Interviewer: The target is a bacterial acyl carrier protein, with this sequence: MKETKQLLKDLKNLISKETGVSREEIALNSHFEEDLNIDTFEFANLMISVEEVFNVEINPEDIEKIKTVQNLLHFLEDNL

The starting nanobody, numbered sequentially along its chain, is: QVQLQESGGGLVQAGGSLRLSCAASRSIKVILQTNWYRQPPGMQRELVATINFFGTTNYADSVKGRFTISRDRARNTVYLQMNSLKPEDTGVYYCNAFFFSTPARSAREYWGQGTQVTVSS

Designer: All structures and outcomes here come from computation, with no measured affinities behind them.

Interviewer: Is I28S+V30T, in the binder's CDR1, predicted to strengthen or weaken binding?

Designer: To weaken it. Position 28 only grazes the target's Pro60 either way. Val30 rests against the target's Ala44, a contact the more polar threonine loses, although binder Lys29 picks up Pro60. The starting design remains the template.

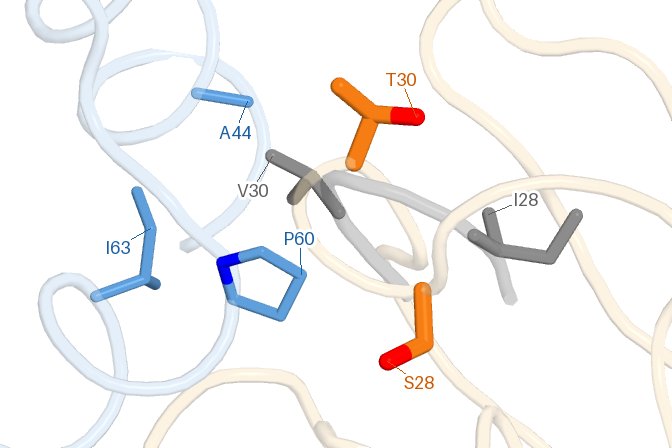
V30T and I28S near target Ala44, Pro60 and Ile63, with old side chains gray, new ones orange and target residues blue. Dashes in these pictures mark polar contacts in a single prediction; a bond that most other predictions lack is treated as absent in the text.

Interviewer: Is V30T+R105K a better binder than the template?

Designer: No, it's predicted to be much poorer, with no reliable binding arrangement. In the template, CDR3's Arg105 hydrogen-bonds to the target's Asn45 and Ser49 and forms a salt bridge with Glu52. Lysine keeps the charge with fewer hydrogen-bond donors, but V30T is present again, so the cause is unresolved.

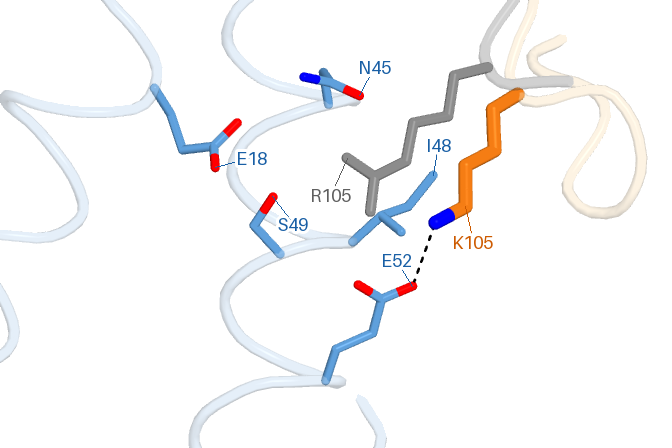
R105K beside target Asn45, Ile48, Ser49 and Glu52.

Interviewer: Does I28G+F53I+F54L+F100I raise, lower or preserve binding?

Designer: It lowers predicted binding sharply, leaving no credible complex. The template's CDR2 rings, Phe53 and Phe54, both lie against the target's Thr40 and Phe43, while Phe100 in CDR3 covers Phe41, Ala44, Asn45 and Ile48. Losing all these broad rings at once may leave too little surface in contact.

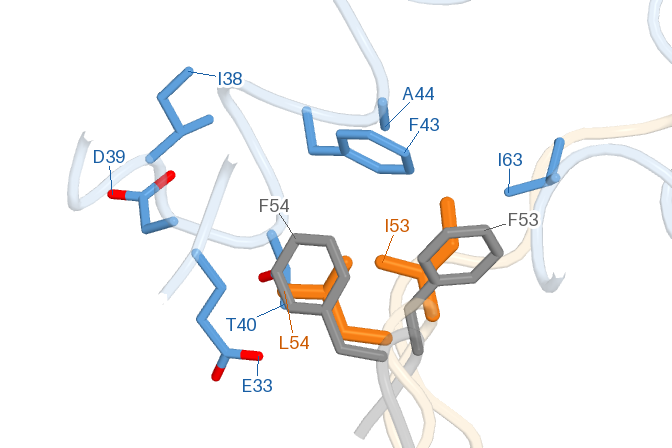
F54L and F53I near target Glu33, Thr40, Phe43 and Ile63.

Interviewer: Can you tell me whether I28S+T102M+R105K+A107I improves or worsens binding?

Designer: It improves predicted binding and becomes the template. In CDR3, Thr102 reaches only the target's Ile48, whereas the long, flexible Met102 also touches Met47, Glu51, Ile58 and Ile63. Filling that mostly hydrophobic patch plausibly helps, though no substitution is tested alone. Lys105 gives up arginine's hydrogen bonds but keeps the bridge to target Glu52, and Ile107 retains contact with Phe41. The binder also shifts: its Val30 moves from target Ala44 to Pro60 and Ile63, and its Lys29 loses a bridge to Glu51.

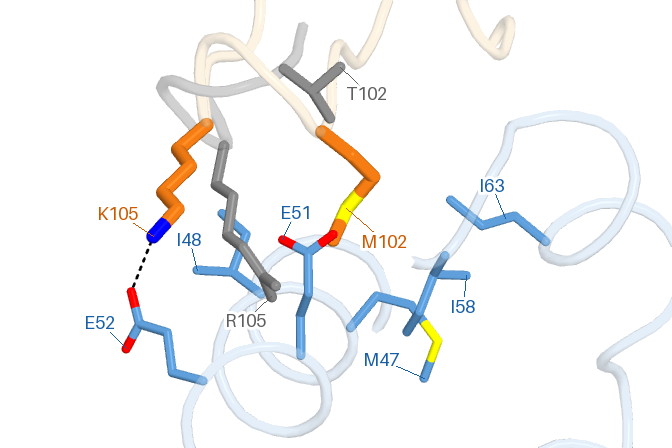
R105K and T102M near target Met47, Ile48, Glu51 and Glu52, with the old binder laid onto the new pose.

Interviewer: Your verdict on F53Y+I107G: tighter, looser or the same?

Designer: Far looser in the prediction, and the docking becomes uncertain. Binder Phe53 now sits among the target's Phe43, Ile63, Glu64 and Lys67, where an added hydroxyl might fit badly. Glycine also removes the side chain that meets target Phe41.

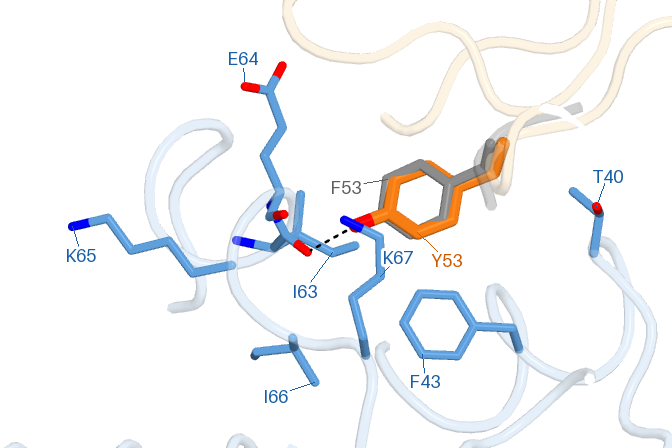
F53Y among target Phe43, Ile63, Glu64 and Lys67.

Interviewer: Would F53Y+F54Y+M102I+K105H strengthen or weaken binding?

Designer: It's predicted to weaken it greatly, again without a dependable pose. Both CDR2 rings gain hydroxyls, the far-reaching Met102 becomes shorter and branched, and a mostly neutral histidine replaces the lysine paired with target Glu52. Any of these could matter.

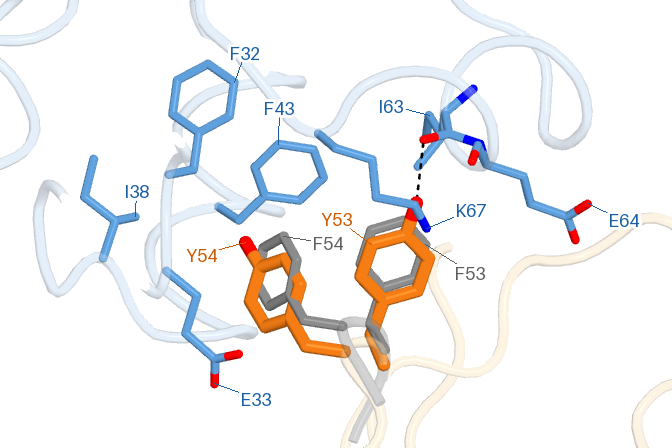
F54Y and F53Y near target Phe32, Glu33, Phe43 and Lys67.

Interviewer: Does S28A+F100L+M102I+I107S make a better binder?

Designer: No, a much poorer one, by prediction. Leu100 keeps the target's Ala44 and Ile48 but loses Met47 and Ile63. Ile102 holds none of methionine's contacts, Ser107 lets go of target Phe41, and Ala28 makes no lasting contact. I infer that too much of CDR3's hydrophobic grip goes at once.

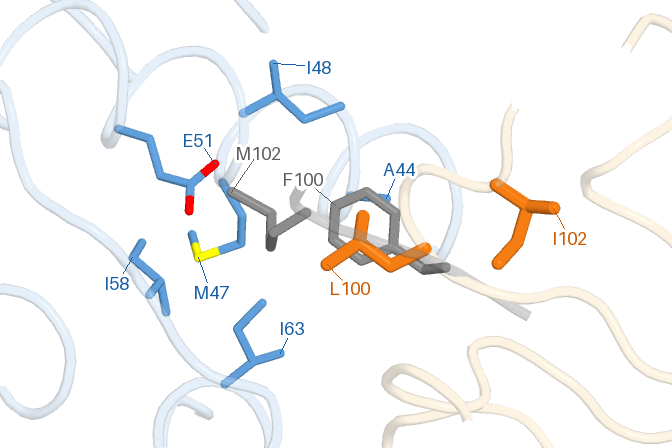
F100L and M102I near target Ala44, Met47, Ile48 and Ile63.

Interviewer: Is binding raised, lowered or preserved by S28Y+V30N?

Designer: Lowered steeply in the model, with no trustworthy placement. Tyrosine adds bulk where serine merely brushes target Pro60. Asparagine puts a polar amide where valine meets the target's nonpolar Pro60 and Ile63, which seems a poor match.

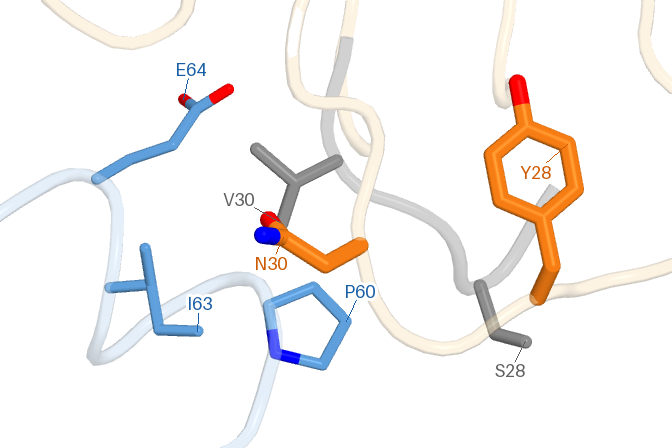
V30N and S28Y beside target Pro60, Ile63 and Glu64.

Interviewer: Does S28T+L32F+F100M+I107L improve or worsen things?

Designer: It worsens predicted binding considerably. In CDR1, the binder's new Phe32 trades target Phe41 for Phe43 and Ile63, while Met100 loses Met47 and Ile63. Leu107 keeps target Phe41 and adds Ala44. Binder Met102 also slips off Met47 and Glu51, so the larger ring may be disturbing how its neighbours fit.

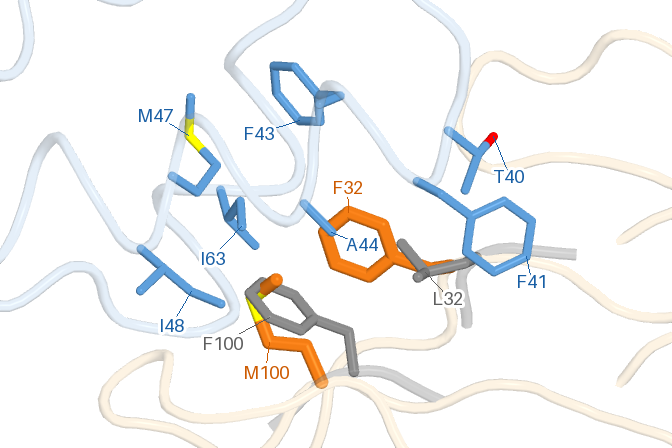
L32F and F100M near target Phe41, Phe43, Ala44 and Ile63.

Interviewer: Tighter, looser or the same with F54Y+I107V?

Designer: Much looser, as modelled. Valine still touches target Phe41, but Tyr54 loses the target's His31, Phe32 and Lys67 and moves toward Thr40. The hydrogen bond from binder Asn52 to that threonine disappears too. The hydroxyl may keep the ring from seating as before.

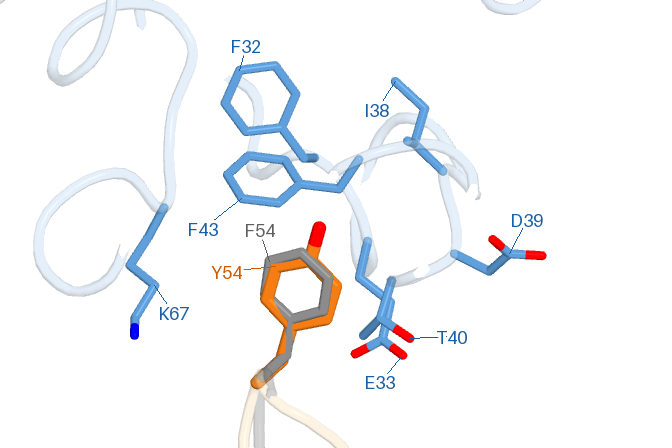
F54Y near target Phe32, Glu33, Thr40, Phe43 and Lys67.

Interviewer: Should V30I+F54Y strengthen or weaken binding?

Designer: The prediction is far weaker binding. Ile30 keeps the target's Pro60 and Ile63 and adds Glu64, but Tyr54 loses the same partners as before, plus Phe43. Similar damage alongside a different substitution points toward the tyrosine.

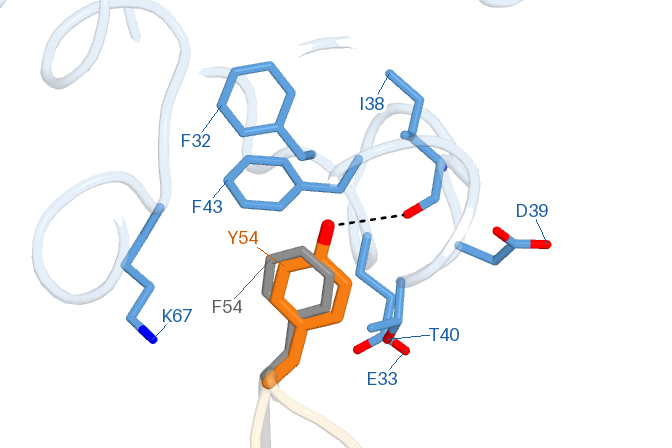
F54Y beside target Glu33, Thr40, Phe43 and Lys67.

Interviewer: Is S28Y+L32V+F54N+F98M better than the template?

Designer: No, it's computed to be much poorer and finds no convincing pose. Leu32, which touches the target's Thr40, Phe41 and Ala44, is shortened. Phe54 becomes small and polar, and CDR3's Phe98 loses the ring that meets target Phe41. These effects can't be separated.

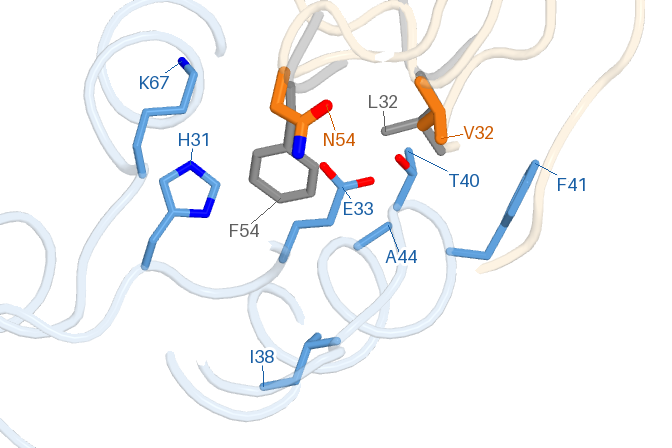
F54N and L32V near target Glu33, Thr40, Phe41 and Ala44, with the variant laid onto the earlier design's pose.

Interviewer: Does F53Y+F54L raise, lower or preserve binding?

Designer: It lowers predicted binding drastically, and no clear complex emerges. Only the CDR2 rings flanking target Phe43 change here, which suggests that this pair is sensitive even when its replacements are aromatic or hydrophobic.

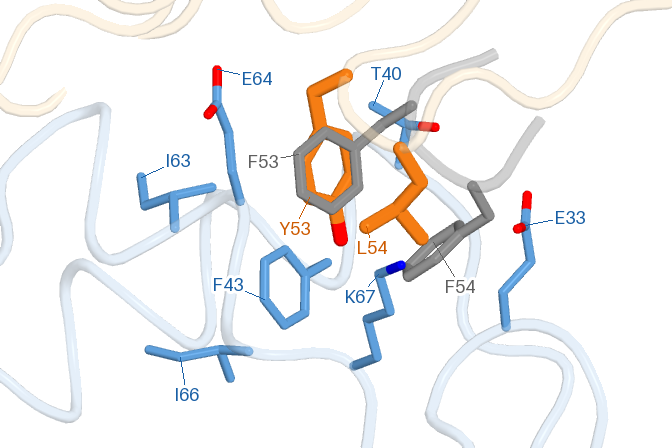
F53Y and F54L near target Glu33, Phe43, Ile63 and Lys67.

Interviewer: Can you say whether P103K+S106T improves or worsens binding?

Designer: It improves it in the prediction, and both substitutions join the template. Neither CDR3 position steadily touches the target, before or after. Target Thr40 gains contact with binder Phe54 while losing Leu32 and Asn52. The contacts don't explain the gain; altered loop shape or attraction to the acidic target are only possibilities.

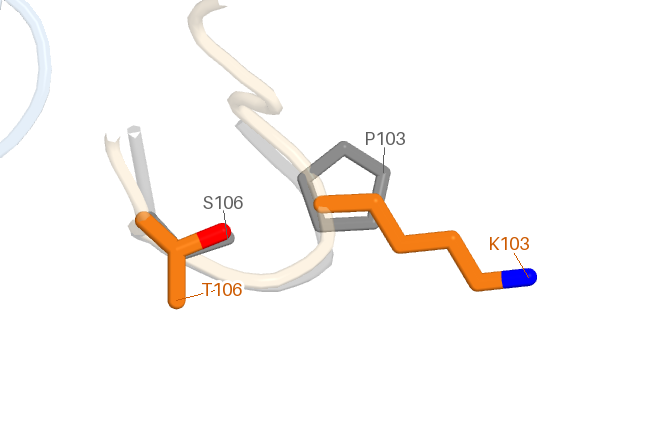
P103K and S106T, with no target residue close enough to be drawn.

Interviewer: What's the verdict on F98L+F100M+K105S+I107Q?

Designer: Far looser predicted binding, with the binder's position unresolved. Both side chains on target Phe41 change, one to a polar glutamine. The ring on the target's Ala44 and Ile48 goes, and serine can't replace lysine's salt bridge to Glu52.

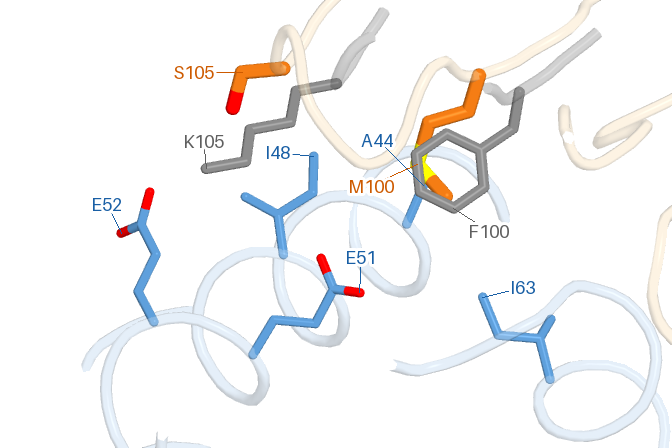
F100M and K105S near target Ala44, Ile48, Glu51 and Glu52.

Interviewer: Is I31P+F100L expected to strengthen or weaken binding?

Designer: To strengthen it, so this becomes the template. Pro31 just brushes target Glu64, where isoleucine had no steady contact, and may stiffen CDR1. Leu100 keeps the target's Ala44 and Ile48 but gives up Ile63. Binder Leu32 and Asn52 regain target Thr40 as Phe54 leaves it, and Lys105 adds a bridge to Glu51. F100L also appears in the much poorer seventh step, so its surroundings seem to matter, and I can't credit it alone.

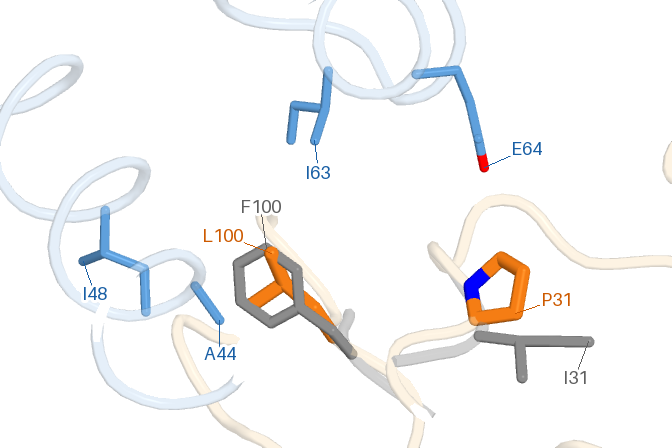
F100L and I31P near target Ala44, Ile48, Ile63 and Glu64.

Interviewer: Is the F98M+M102Y version a better binder?

Designer: No, it's predicted to be far poorer. Met98 still meets target Phe41, but Tyr102 keeps only Glu51 and Ile58, losing Met47, Ile48 and Ile63. A rigid ring probably can't settle into that patch as methionine does.

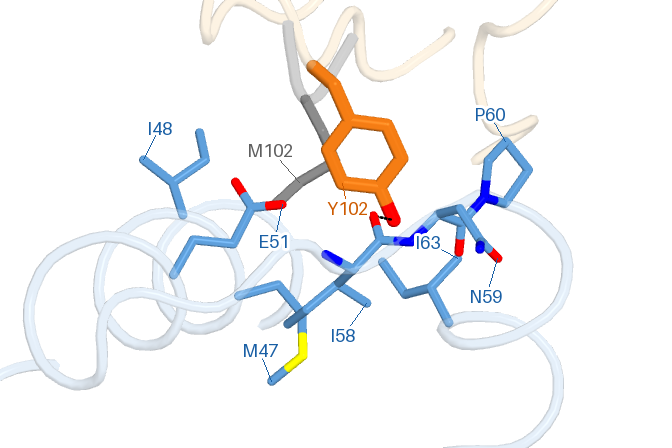
M102Y near target Met47, Ile48, Glu51, Ile58 and Ile63.

Interviewer: Is binding raised, lowered or preserved with F53W+K105N?

Designer: Greatly lowered, according to the model. The bulkier Trp53 keeps the target's Phe43, Ile63 and Glu64 but loses Lys67. Neutral Asn105 still touches target Ile48 yet forfeits the bridges to Glu51 and Glu52. Lost charge pairing is a likely contributor.

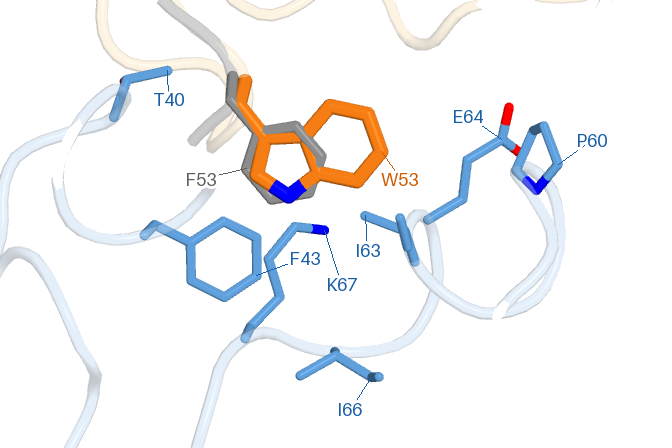
F53W among target Phe43, Ile63, Glu64 and Lys67.

Interviewer: Does P31E+F98Y+F99Y+M102L improve or worsen binding?

Designer: Neither; the prediction looks neutral, and the template stays. Leu102 reproduces methionine's contacts, unlike isoleucine or tyrosine earlier. Glu31, Tyr98 and Tyr99 make no steady contact, so Phe98's hold on target Phe41 is lost, as is Lys105's bridge to Glu51. Binder Phe53 gains a backbone hydrogen bond to target Thr40 as Asn52 loses its own, so gains and losses may offset each other.

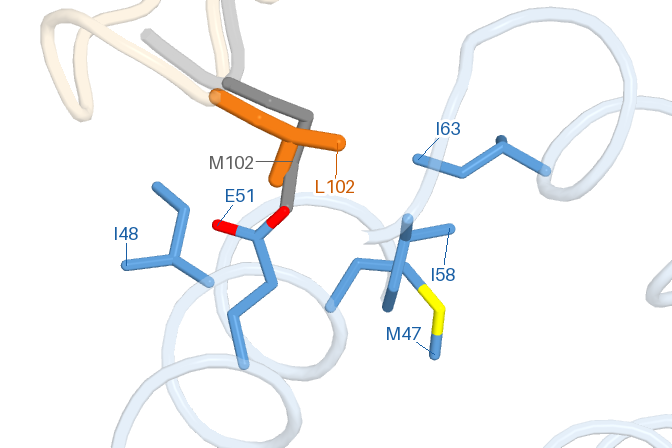
M102L among target Met47, Ile48, Glu51, Ile58 and Ile63.

Interviewer: Which design comes out best overall?

Designer: The template from the sixteenth step, carrying I28S+I31P+F100L+T102M+P103K+R105K+S106T+A107I. It has a confidently modelled interface and is predicted to bind far better than the start. Its sequence is: QVQLQESGGGLVQAGGSLRLSCAASRSSKVPLQTNWYRQPPGMQRELVATINFFGTTNYADSVKGRFTISRDRARNTVYLQMNSLKPEDTGVYYCNAFFLSMKAKTIREYWGQGTQVTVSS

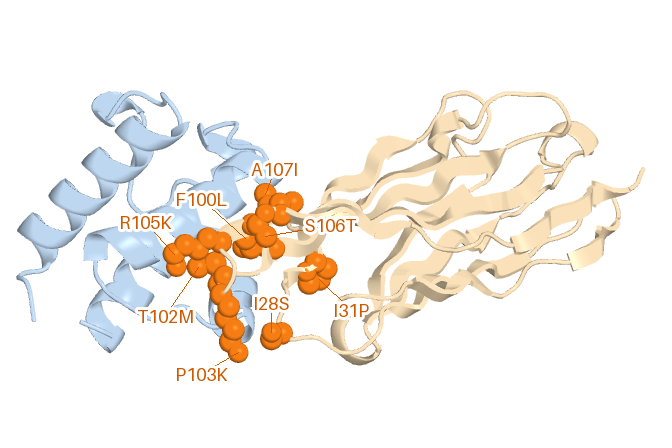
The final complex, with the target pale blue, the binder pale orange and side chains differing from the start as orange spheres.

Interviewer: What does this target want from a binder?

Designer: The predictions favor hydrophobic coverage of its helical surface, with polar partners for its glutamates. In CDR2, keep phenylalanines at 53 and 54 around target Phe43 and Lys67, with Asn52 and Thr56 hydrogen-bonding to Glu33. In CDR1, Val30 suits the target's Pro60 and Ile63, and Leu32 suits Thr40 and Ala44.

In CDR3, they favor methionine, or possibly leucine, at 102 for the patch around target Met47, Ile48 and Ile58. Leucine or phenylalanine at 100 covers the target's Ala44 and Ile48, and Ile107 meets Phe41. Keep a positive side chain at 105 for target Glu51 and Glu52, and framework Arg73 for Glu64.

They disfavor replacing either CDR2 phenylalanine, even with tyrosine, along with polar residues at 30, isoleucine or tyrosine at 102, uncharged residues at 105, and tiny or polar ones at 107. Because every step combines substitutions, these preferences remain inferences.